# Reshaping a minibinder for an RNA-binding S4 domain-containing protein

The target is an RNA-binding S4 domain-containing protein.

Target sequence: MRIDSWIWSVRLTKTRSLAATACRGGHVRVNGERVKAAHGVRPGDEVRLFHAGRERIVIVKRLVHKRVGAAVAAECFVDNSPPPPPREELLAVATRDRGAGRPTKRDRRDMERLRGR

Starting binder: GPVDEFMDLLDKNFPAFFKAITNPKTSAEEIARVAKAEAEKVPGKVIARMKKLAASFPKGDDEREYHDALIKAMEEGSVEAGEKIKRMLFFQ

Predicted complex (target, then binder):
């Protein structure tokens, strides 16, 4: 079964597209290795997923071939995930990323103002 | 399916935009700038197909909202769309 479909089916992401984005973006590892979205997942595999500001670390127990309810999803894996970070920490990371002096259109806009005025 | 086709088109035609959204350190402003700039180089028929695939999801559906945000960033250079993309991927 595809890893992106399994991640979504057991409710580790809200949508399959978010699971596919995570896989293609290199945020999913199976048994320690980066995998493509189409990678075949099996019971006993360790799945690591960085998504929604946290790392999920789960051991696959069962494959399900459609999205299941939360109670059934919890039975499909052993959850070894670290606790989610505090909300204040998540906001601080977002603020740092936004304000970290990136080569952005702000930098370009400042340059254009000086030269085009 | 529609998810797989949309993601294949995004990955193939928008590599810089895809790299930007999958890097948690990229600002919403940079996501929007990269998306718009890349979209100007991509054939309009590709973007039209992606819009058709997004429309296959009902309004209000989480799939629809994610795909619509990606398209808004491409077509409008919307910083708000960049912020939504980051929220859905990295911040709940």
């Amino acid at each position: 079964m595809r890893i992106d479909s399994w991640i979504w089916s057991v409710r580790l992401t809200k949508t399959r597209s978010l699971a596919a984005t995570a896989c293609r973006g290199g945020h999913v590892r199976v048994n320690g290795e980066r995998v493509k979205a189409a990678h075949g997942v099996r019971p006993g595999d360790e799945v690591r997923l960085f998504h929604a500001g946290r790392e999920r670390i789960v051991i696959v127990k069962r494959l399900v071939h459609k999205r299941v309810g939360a109670a059934v999803a919890a039975e499909c894996f052993v959850d070894n995930s670290p606790p989610p970070p505090p909300r204040e920490e998540l906001l601080a990371v977002a603020t740092r990323d936004r304000g970290a002096g990136r080569p952005t259109k702000r930098d370009r806009r400042d340059m254009e103002r000086l030269r085009g005025r | 399916g529609p998810v797989d086709e949309f993601m294949d088109l995004l990955d193939k035609n928008f590599p810089a935009f895809f790299k930007a959204i999958t890097n948690p350190k990229t600002s919403a402003e940079e996501i929007a700038r990269v998306a718009k700039a890349e979209a100007e180089k991509v054939p309009g028929k590709v973007i039209a197909r992606m819009k058709k695939l997004a429309a296959s999801f009902p309004k209000g559906d989480d799939e629809r909202e994610y795909h619509d945000a990606l398209i808004k960033a491409m077509e409008e250079g919307s910083v708000e769309a960049g912020e939504k993309i980051k929220r859905m991927l990295f911040f709940q």

Nothing here has been measured; every structure and outcome is a computer prediction.

## Round 1: D62S

True or false: D62S strengthens binding to the target. False; predicted binding is essentially unchanged, so the starting design remains the running best.

D62, in the binder's helix 5, only grazes target K14 and T15. Serine rests against K14 and hydrogen-bonds to it, but gives up a negative charge near that lysine, which may make this an even trade.

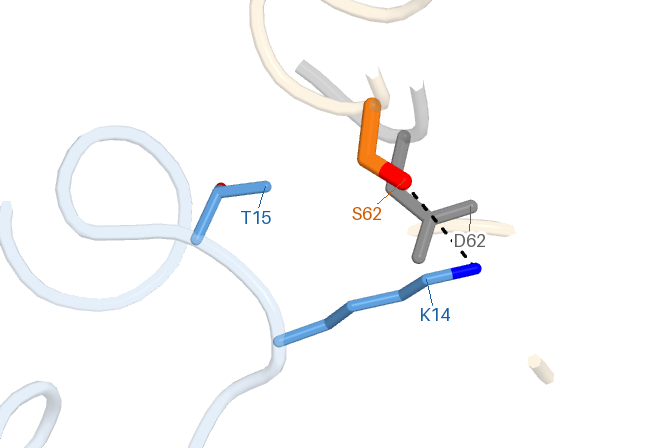
D62S, with the old side chain in gray, the new one in orange, and target K14 and T15 in blue. Here and below, any dashes link polar atoms that lie close in one sampled model; the text goes by what most predictions agree on, which may be fewer bonds.

## Round 2: Y66K

Is the Y66K variant a weaker or stronger partner for the target? Much weaker, by prediction, and the swap is dropped.

Y66, also in helix 5, lies against target S17 and L18 and hydrogen-bonds to target T21. With lysine there, the binder cannot be placed reliably. A flexible, charged chain is probably a poor substitute for a broad ring over this uncharged patch.

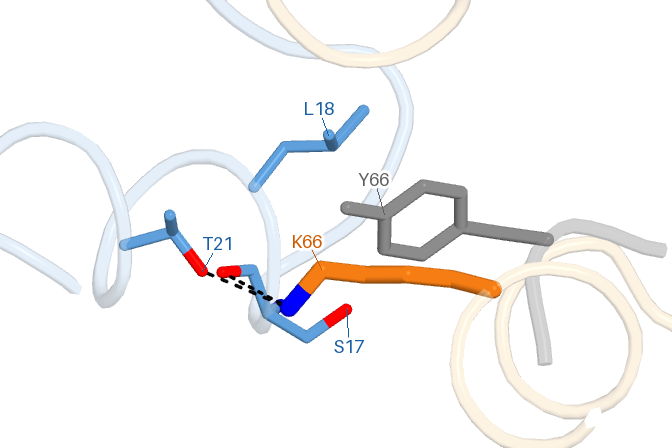
Y66K beside target S17, L18 and T21.

## Round 3: D11W

Is D11W expected to increase the binder's affinity? No; little change is expected, and the running best stands.

D11, in helix 1, forms a salt bridge with target R24. Tryptophan leans on that arginine instead, while binder M7 trades its packing against R24 for target S17. An aromatic ring can pair well with arginine, which may make up for the lost charge pair.

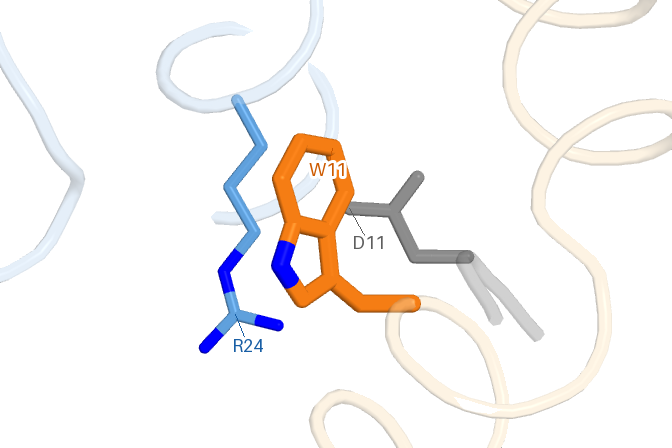
D11W next to target R24.

## Round 4: E63L

Does E63L enhance binding? No, it sharply reduces predicted binding and is discarded.

From helix 5, E63 sits against target T15 and hydrogen-bonds to the backbone of R16 and S17 and to the S17 side chain. A carboxylate suits such a spot, where a target helix begins and backbone NH groups are typically exposed. Leucine cannot accept those bonds, though the variant yields no trustworthy pose in which to check the cause.

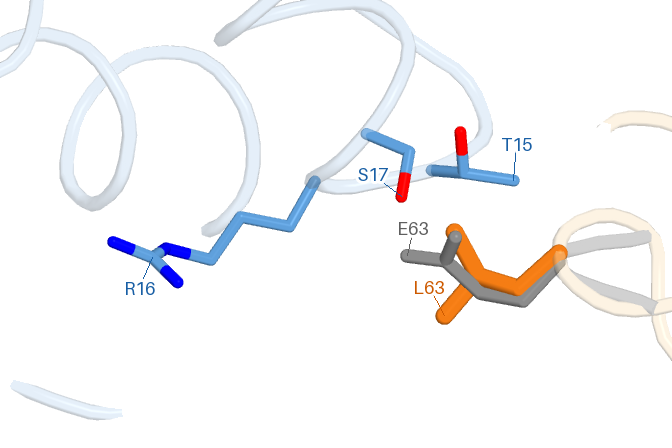
E63L laid onto the earlier design's pose, with target T15, R16 and S17.

## Round 5: M7L

Is M7L harmful or helpful to the complex? Neither; it is modelled as roughly neutral, and methionine stays.

M7, in helix 1, touches target A20, T21 and R24, with a backbone hydrogen bond to R24. Leucine keeps all but the T21 contact. The binder shifts, and the backbone of its L89 gains a hydrogen bond to target H51. A similarly sized hydrophobic side chain seems to do much the same job.

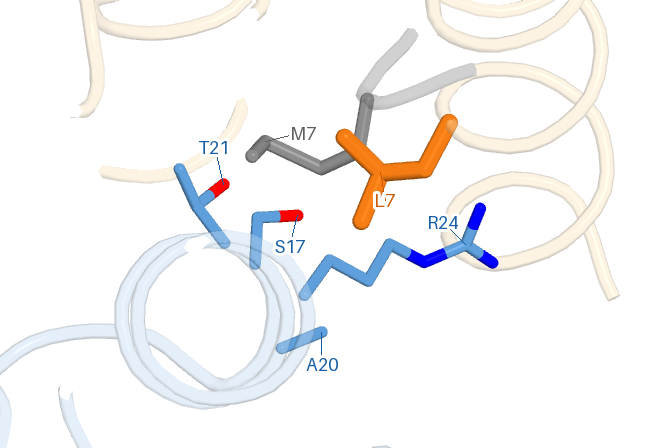
M7L among target S17, A20, T21 and R24.

## Round 6: F91E

True or false: F91E strengthens binding to the target. True, predicted binding improves, and this variant becomes the running best.

F91, in the loop ending the binder, only skims target A52, G53, L90 and A94. Glutamate likewise just brushes A52 and G53, while binder E63 gains packing against target S17. These small changes do not explain the gain well. Possibly a charged side chain fits this loosely held position better than a hydrophobic ring with little to cover.

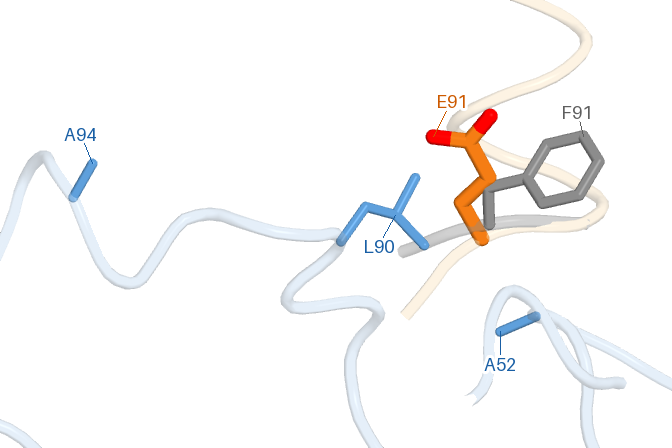
F91E with target A52, L90 and A94.

## Round 7: F18I

Is the F18I variant a weaker or stronger partner? Stronger, the prediction suggests, so the running best now carries F18I along with F91E.

F18, in helix 2, spreads over target T21, R24 and G25, whereas isoleucine touches only R24. Binder I21 and T22 now reach target T21, and binder D11 settles against R24. In exchange, R24 loses its salt bridge to binder D8 and its hydrogen bond to the M7 backbone, and binder E63 loses its packing against target S17. The smaller side chain may let helix 2 sit closer to the target.

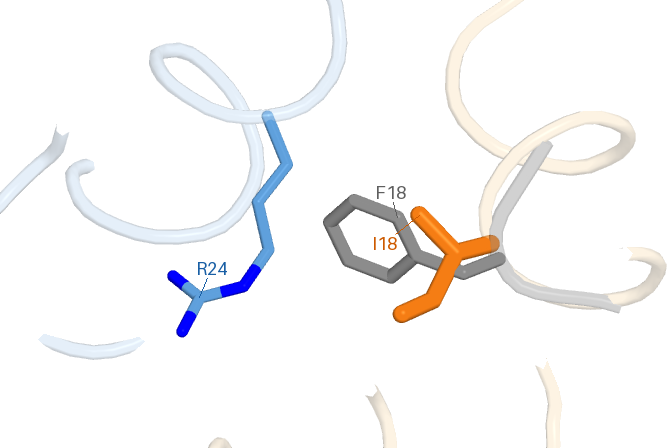
F18I at target R24, with the old binder laid onto the new pose.

## Round 8: E63L

Is E63L expected to raise affinity when made in the updated running best? No; a large decrease is expected, and glutamate is retained.

This time the contacts can be read: leucine still touches target T15, but the hydrogen bonds to R16 and S17 are gone. It plausibly screens those polar groups from water while offering them no partner.

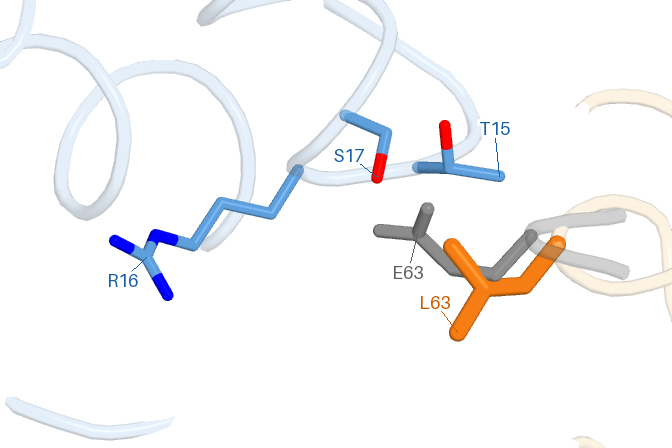
E63L facing target T15, R16 and S17.

## Round 9: E63R

Does E63R enhance binding? No, computed binding falls steeply, and the swap is set aside.

Arginine also keeps the target T15 contact and loses the hydrogen bonds. The binder moves, bringing its M7 against target S17 and its D62 against target K14. A long, positive side chain is likely unwelcome at the start of a helix, with target K14 and R16 nearby.

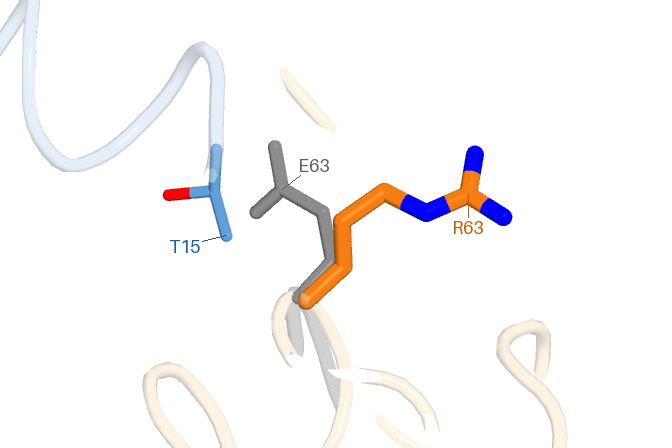
E63R near target T15, with the old binder overlaid on the new pose.

## Round 10: D62P

Is D62P harmful or helpful to the complex? Neither, as modelled, so the running best is unchanged.

Like aspartate, proline makes only glancing contact with target K14 and T15, although binder T22 slips off target T21. Proline often disrupts helices, but its tolerance here, like that of serine, suggests that the interface asks little of position 62.

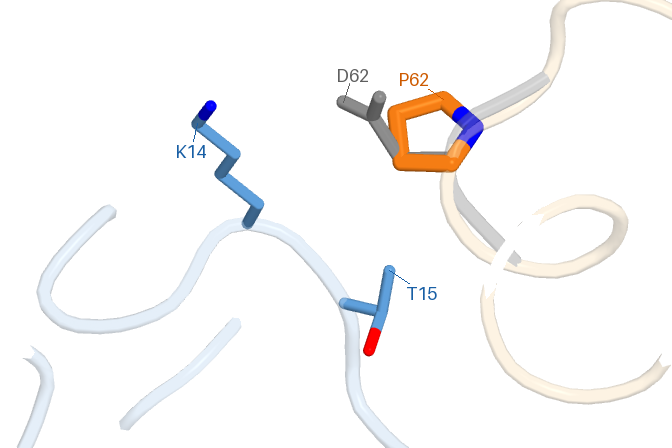
D62P near target K14 and T15, with the old binder laid onto the new pose.

## Round 11: V3K

True or false: V3K strengthens binding to the target. False; predicted binding gets weaker, and valine stays.

V3, early in helix 1, nestles against target R16 and S17, while lysine finds no lasting contact. Binder D4 loses its salt bridge to target R2, and binder H67 its hydrogen bond to S17. New packing of binder D4 on R16 and binder D62 on target K14 apparently does not compensate. Repulsion between the lysine and R16 is a plausible cause.

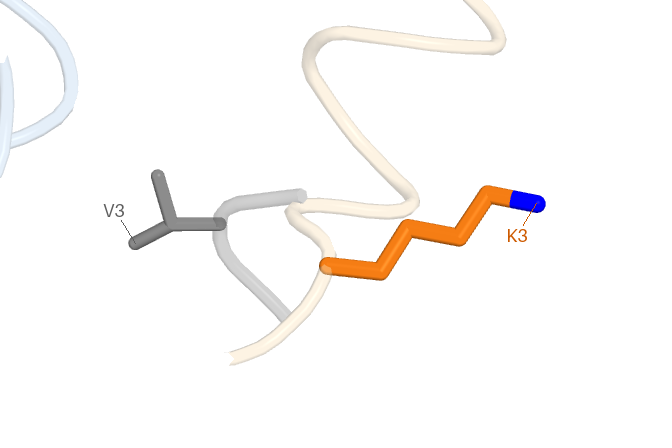
V3K, with the old binder laid onto the new pose and no target residue close enough to draw.

## Round 12: E63A

Is the E63A variant a weaker or stronger partner? Apparently neither, going by the prediction, and the running best keeps E63.

Alanine touches target T15 and loses the hydrogen bonds to R16 and S17, just as leucine and arginine do. The pose adjusts, and binder D62 meets target K14. Lost hydrogen bonds alone therefore cannot explain the other results at position 63. More likely, a large mismatched side chain is costly, while a small one leaves room for water.

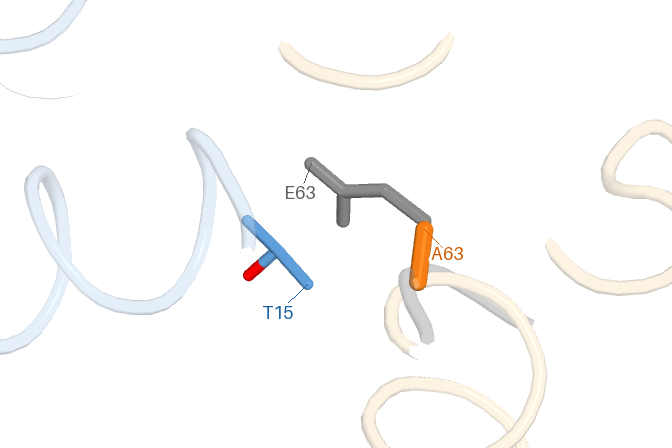
E63A by target T15, with the old binder overlaid on the new pose.

## Round 13: E65S

Is E65S expected to increase affinity? No; no real change is expected, and the swap is not kept.

Although position 65 lies in helix 5 among residues that reach the target, neither glutamate nor serine holds a contact there. Shortening the side chain and removing its charge seems to cost the interface nothing.

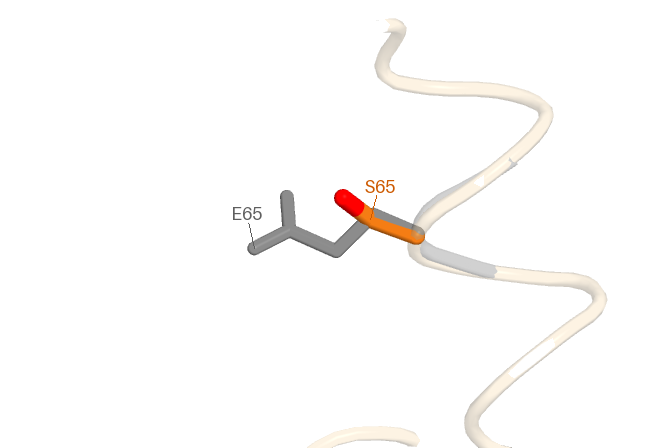
E65S, with the old binder laid onto the new pose and no target residue near enough to show.

## Round 14: I21T

Does I21T enhance binding? No, it greatly reduces modelled binding, so isoleucine remains.

Binder I21, in helix 2, presses against target T21. Threonine gives up that contact, and its backbone hydrogen-bonds to target H27. Binder T22 also leaves target T21, and binder L89 leaves target L18. Isoleucine's nonpolar bulk appears to support packing well beyond its own position.

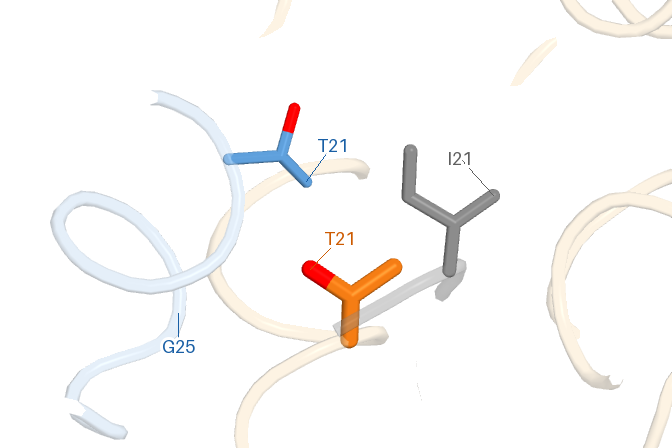
Binder swap I21T, with target T21 and G25.

## Round 15: Y66F

Is Y66F harmful or helpful to the complex? Neither; the prediction is roughly neutral, and tyrosine stays.

Phenylalanine lacks the hydroxyl that hydrogen-bonds to target T21, but it rests against that residue and still covers target S17 and L18. Taken with Y66K, this suggests that the ring matters and the hydroxyl is dispensable.

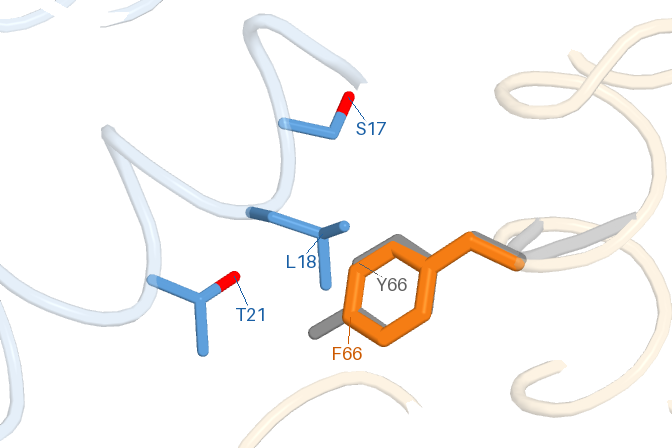
Y66F with target S17, L18 and T21, the old binder laid onto the new pose.

## Round 16: T22H

True or false: T22H strengthens binding to the target. False; predicted binding gets far weaker, and the swap is dropped.

T22, in helix 2, lies against target T21 and G25, and its backbone hydrogen-bonds to target H27. Histidine keeps these contacts, reaches target R24 and hydrogen-bonds to the backbone of target T21. Binder D8 even regains its salt bridge with R24. However, binder I21 loses its hold on target T21, as in round 14, so the larger ring may displace packing worth more than the additions.

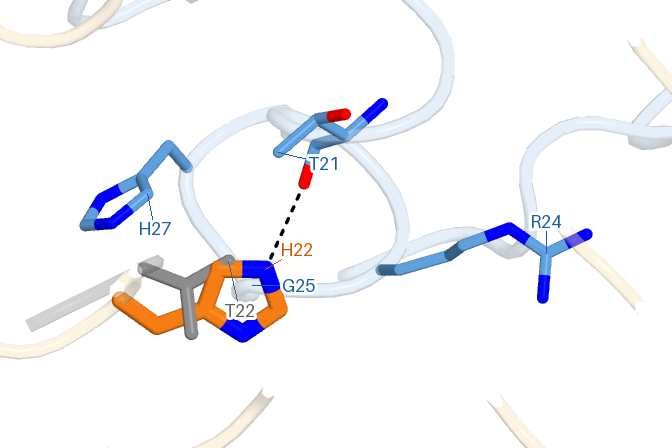
T22H among target T21, R24, G25 and H27.

## Round 17: D11S

Is the D11S variant a weaker or stronger partner? Far weaker, it appears from the prediction, and aspartate is retained.

In the running best, D11 both lies against target R24 and forms a salt bridge with it. Serine still touches R24 but offers only an uncharged hydrogen bond. Tryptophan also lacks the charge yet is tolerated in round 3, perhaps because its broad ring compensates, or because that swap is made in a design where binder D8 still pairs with R24.

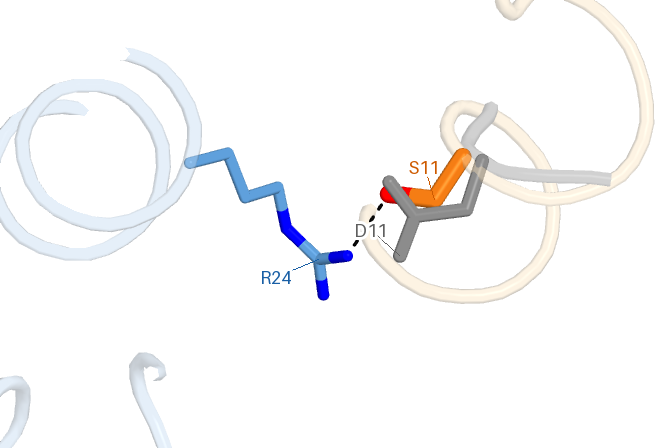
D11S next to target R24.

## Round 18: E65Q

Is E65Q expected to increase affinity? No; it is expected to stay about level, and the running best holds.

Glutamine keeps glutamate's length without its charge, and neither engages the target steadily. As with serine, position 65 behaves like a bystander.

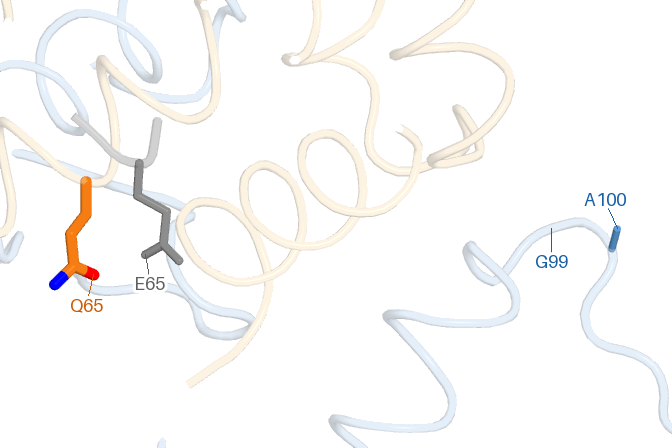
E65Q with target G99 and A100.

## Round 19: M7N

Does M7N enhance binding? No, it reduces predicted binding and is not carried forward.

M7 now lies across target A20 and R24. Asparagine touches and hydrogen-bonds to R24 but loses A20. The binder shifts, its V3 leaves target R16, and its H67 no longer hydrogen-bonds to target S17. Since leucine is tolerated here, nonpolar coverage of A20 seems to be what counts.

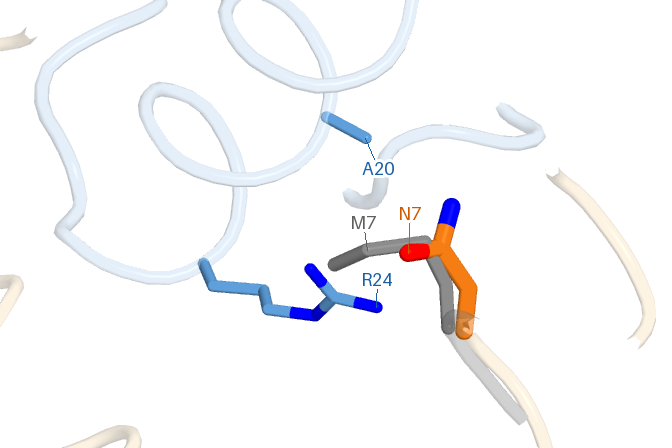
M7N by target A20 and R24, with the old binder laid onto the new pose.

## Which design comes out best?

The overall best carries F18I and F91E, and its predicted binding is far better than that of the start.

Final binder: GPVDEFMDLLDKNFPAFIKAITNPKTSAEEIARVAKAEAEKVPGKVIARMKKLAASFPKGDDEREYHDALIKAMEEGSVEAGEKIKRMLFEQ

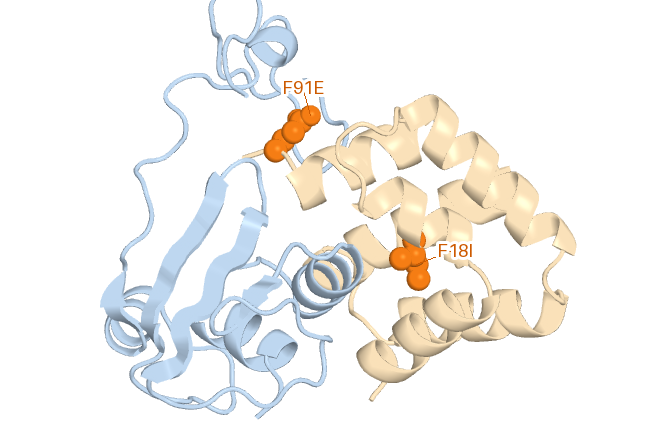
The final complex, with the target in pale blue, the binder in pale orange and the side chains that differ from the start as orange spheres.

Its interface is predicted with confidence. In this model, binder E91 forms a salt bridge with target R98, which also lies near the like-charged binder R87. That bridge could help explain F91E, although it is not seen in round 6.

## What does this target want from a binder?

The predictions favor snug, largely nonpolar contact along the target helix running from R16 to G25. On the binder, that means valine rather than lysine at position 3, methionine or leucine at 7, isoleucine at 18 and 21, a compact threonine at 22, and an aromatic ring at 66. Binder M88, L89 and F90 extend the interface across target L18 and F50 to G53, and binder D4 pairs with target R2 and R16, but no swap tests them.

Among the charged positions, the predictions favor aspartate at binder position 11, facing target R24, and glutamate over phenylalanine at 91. Position 63 accepts either a hydrogen-bonding glutamate or a small alanine, while 62 and 65 tolerate the swaps tried.

They disfavor leucine or arginine at 63, lysine at 3 or 66, histidine at 22, and small, uncharged polar side chains at 7, 11 and 21. At those last four positions, a new hydrogen bond comes with weaker predicted binding, so the packing and charge pairing already in place appear to be worth more.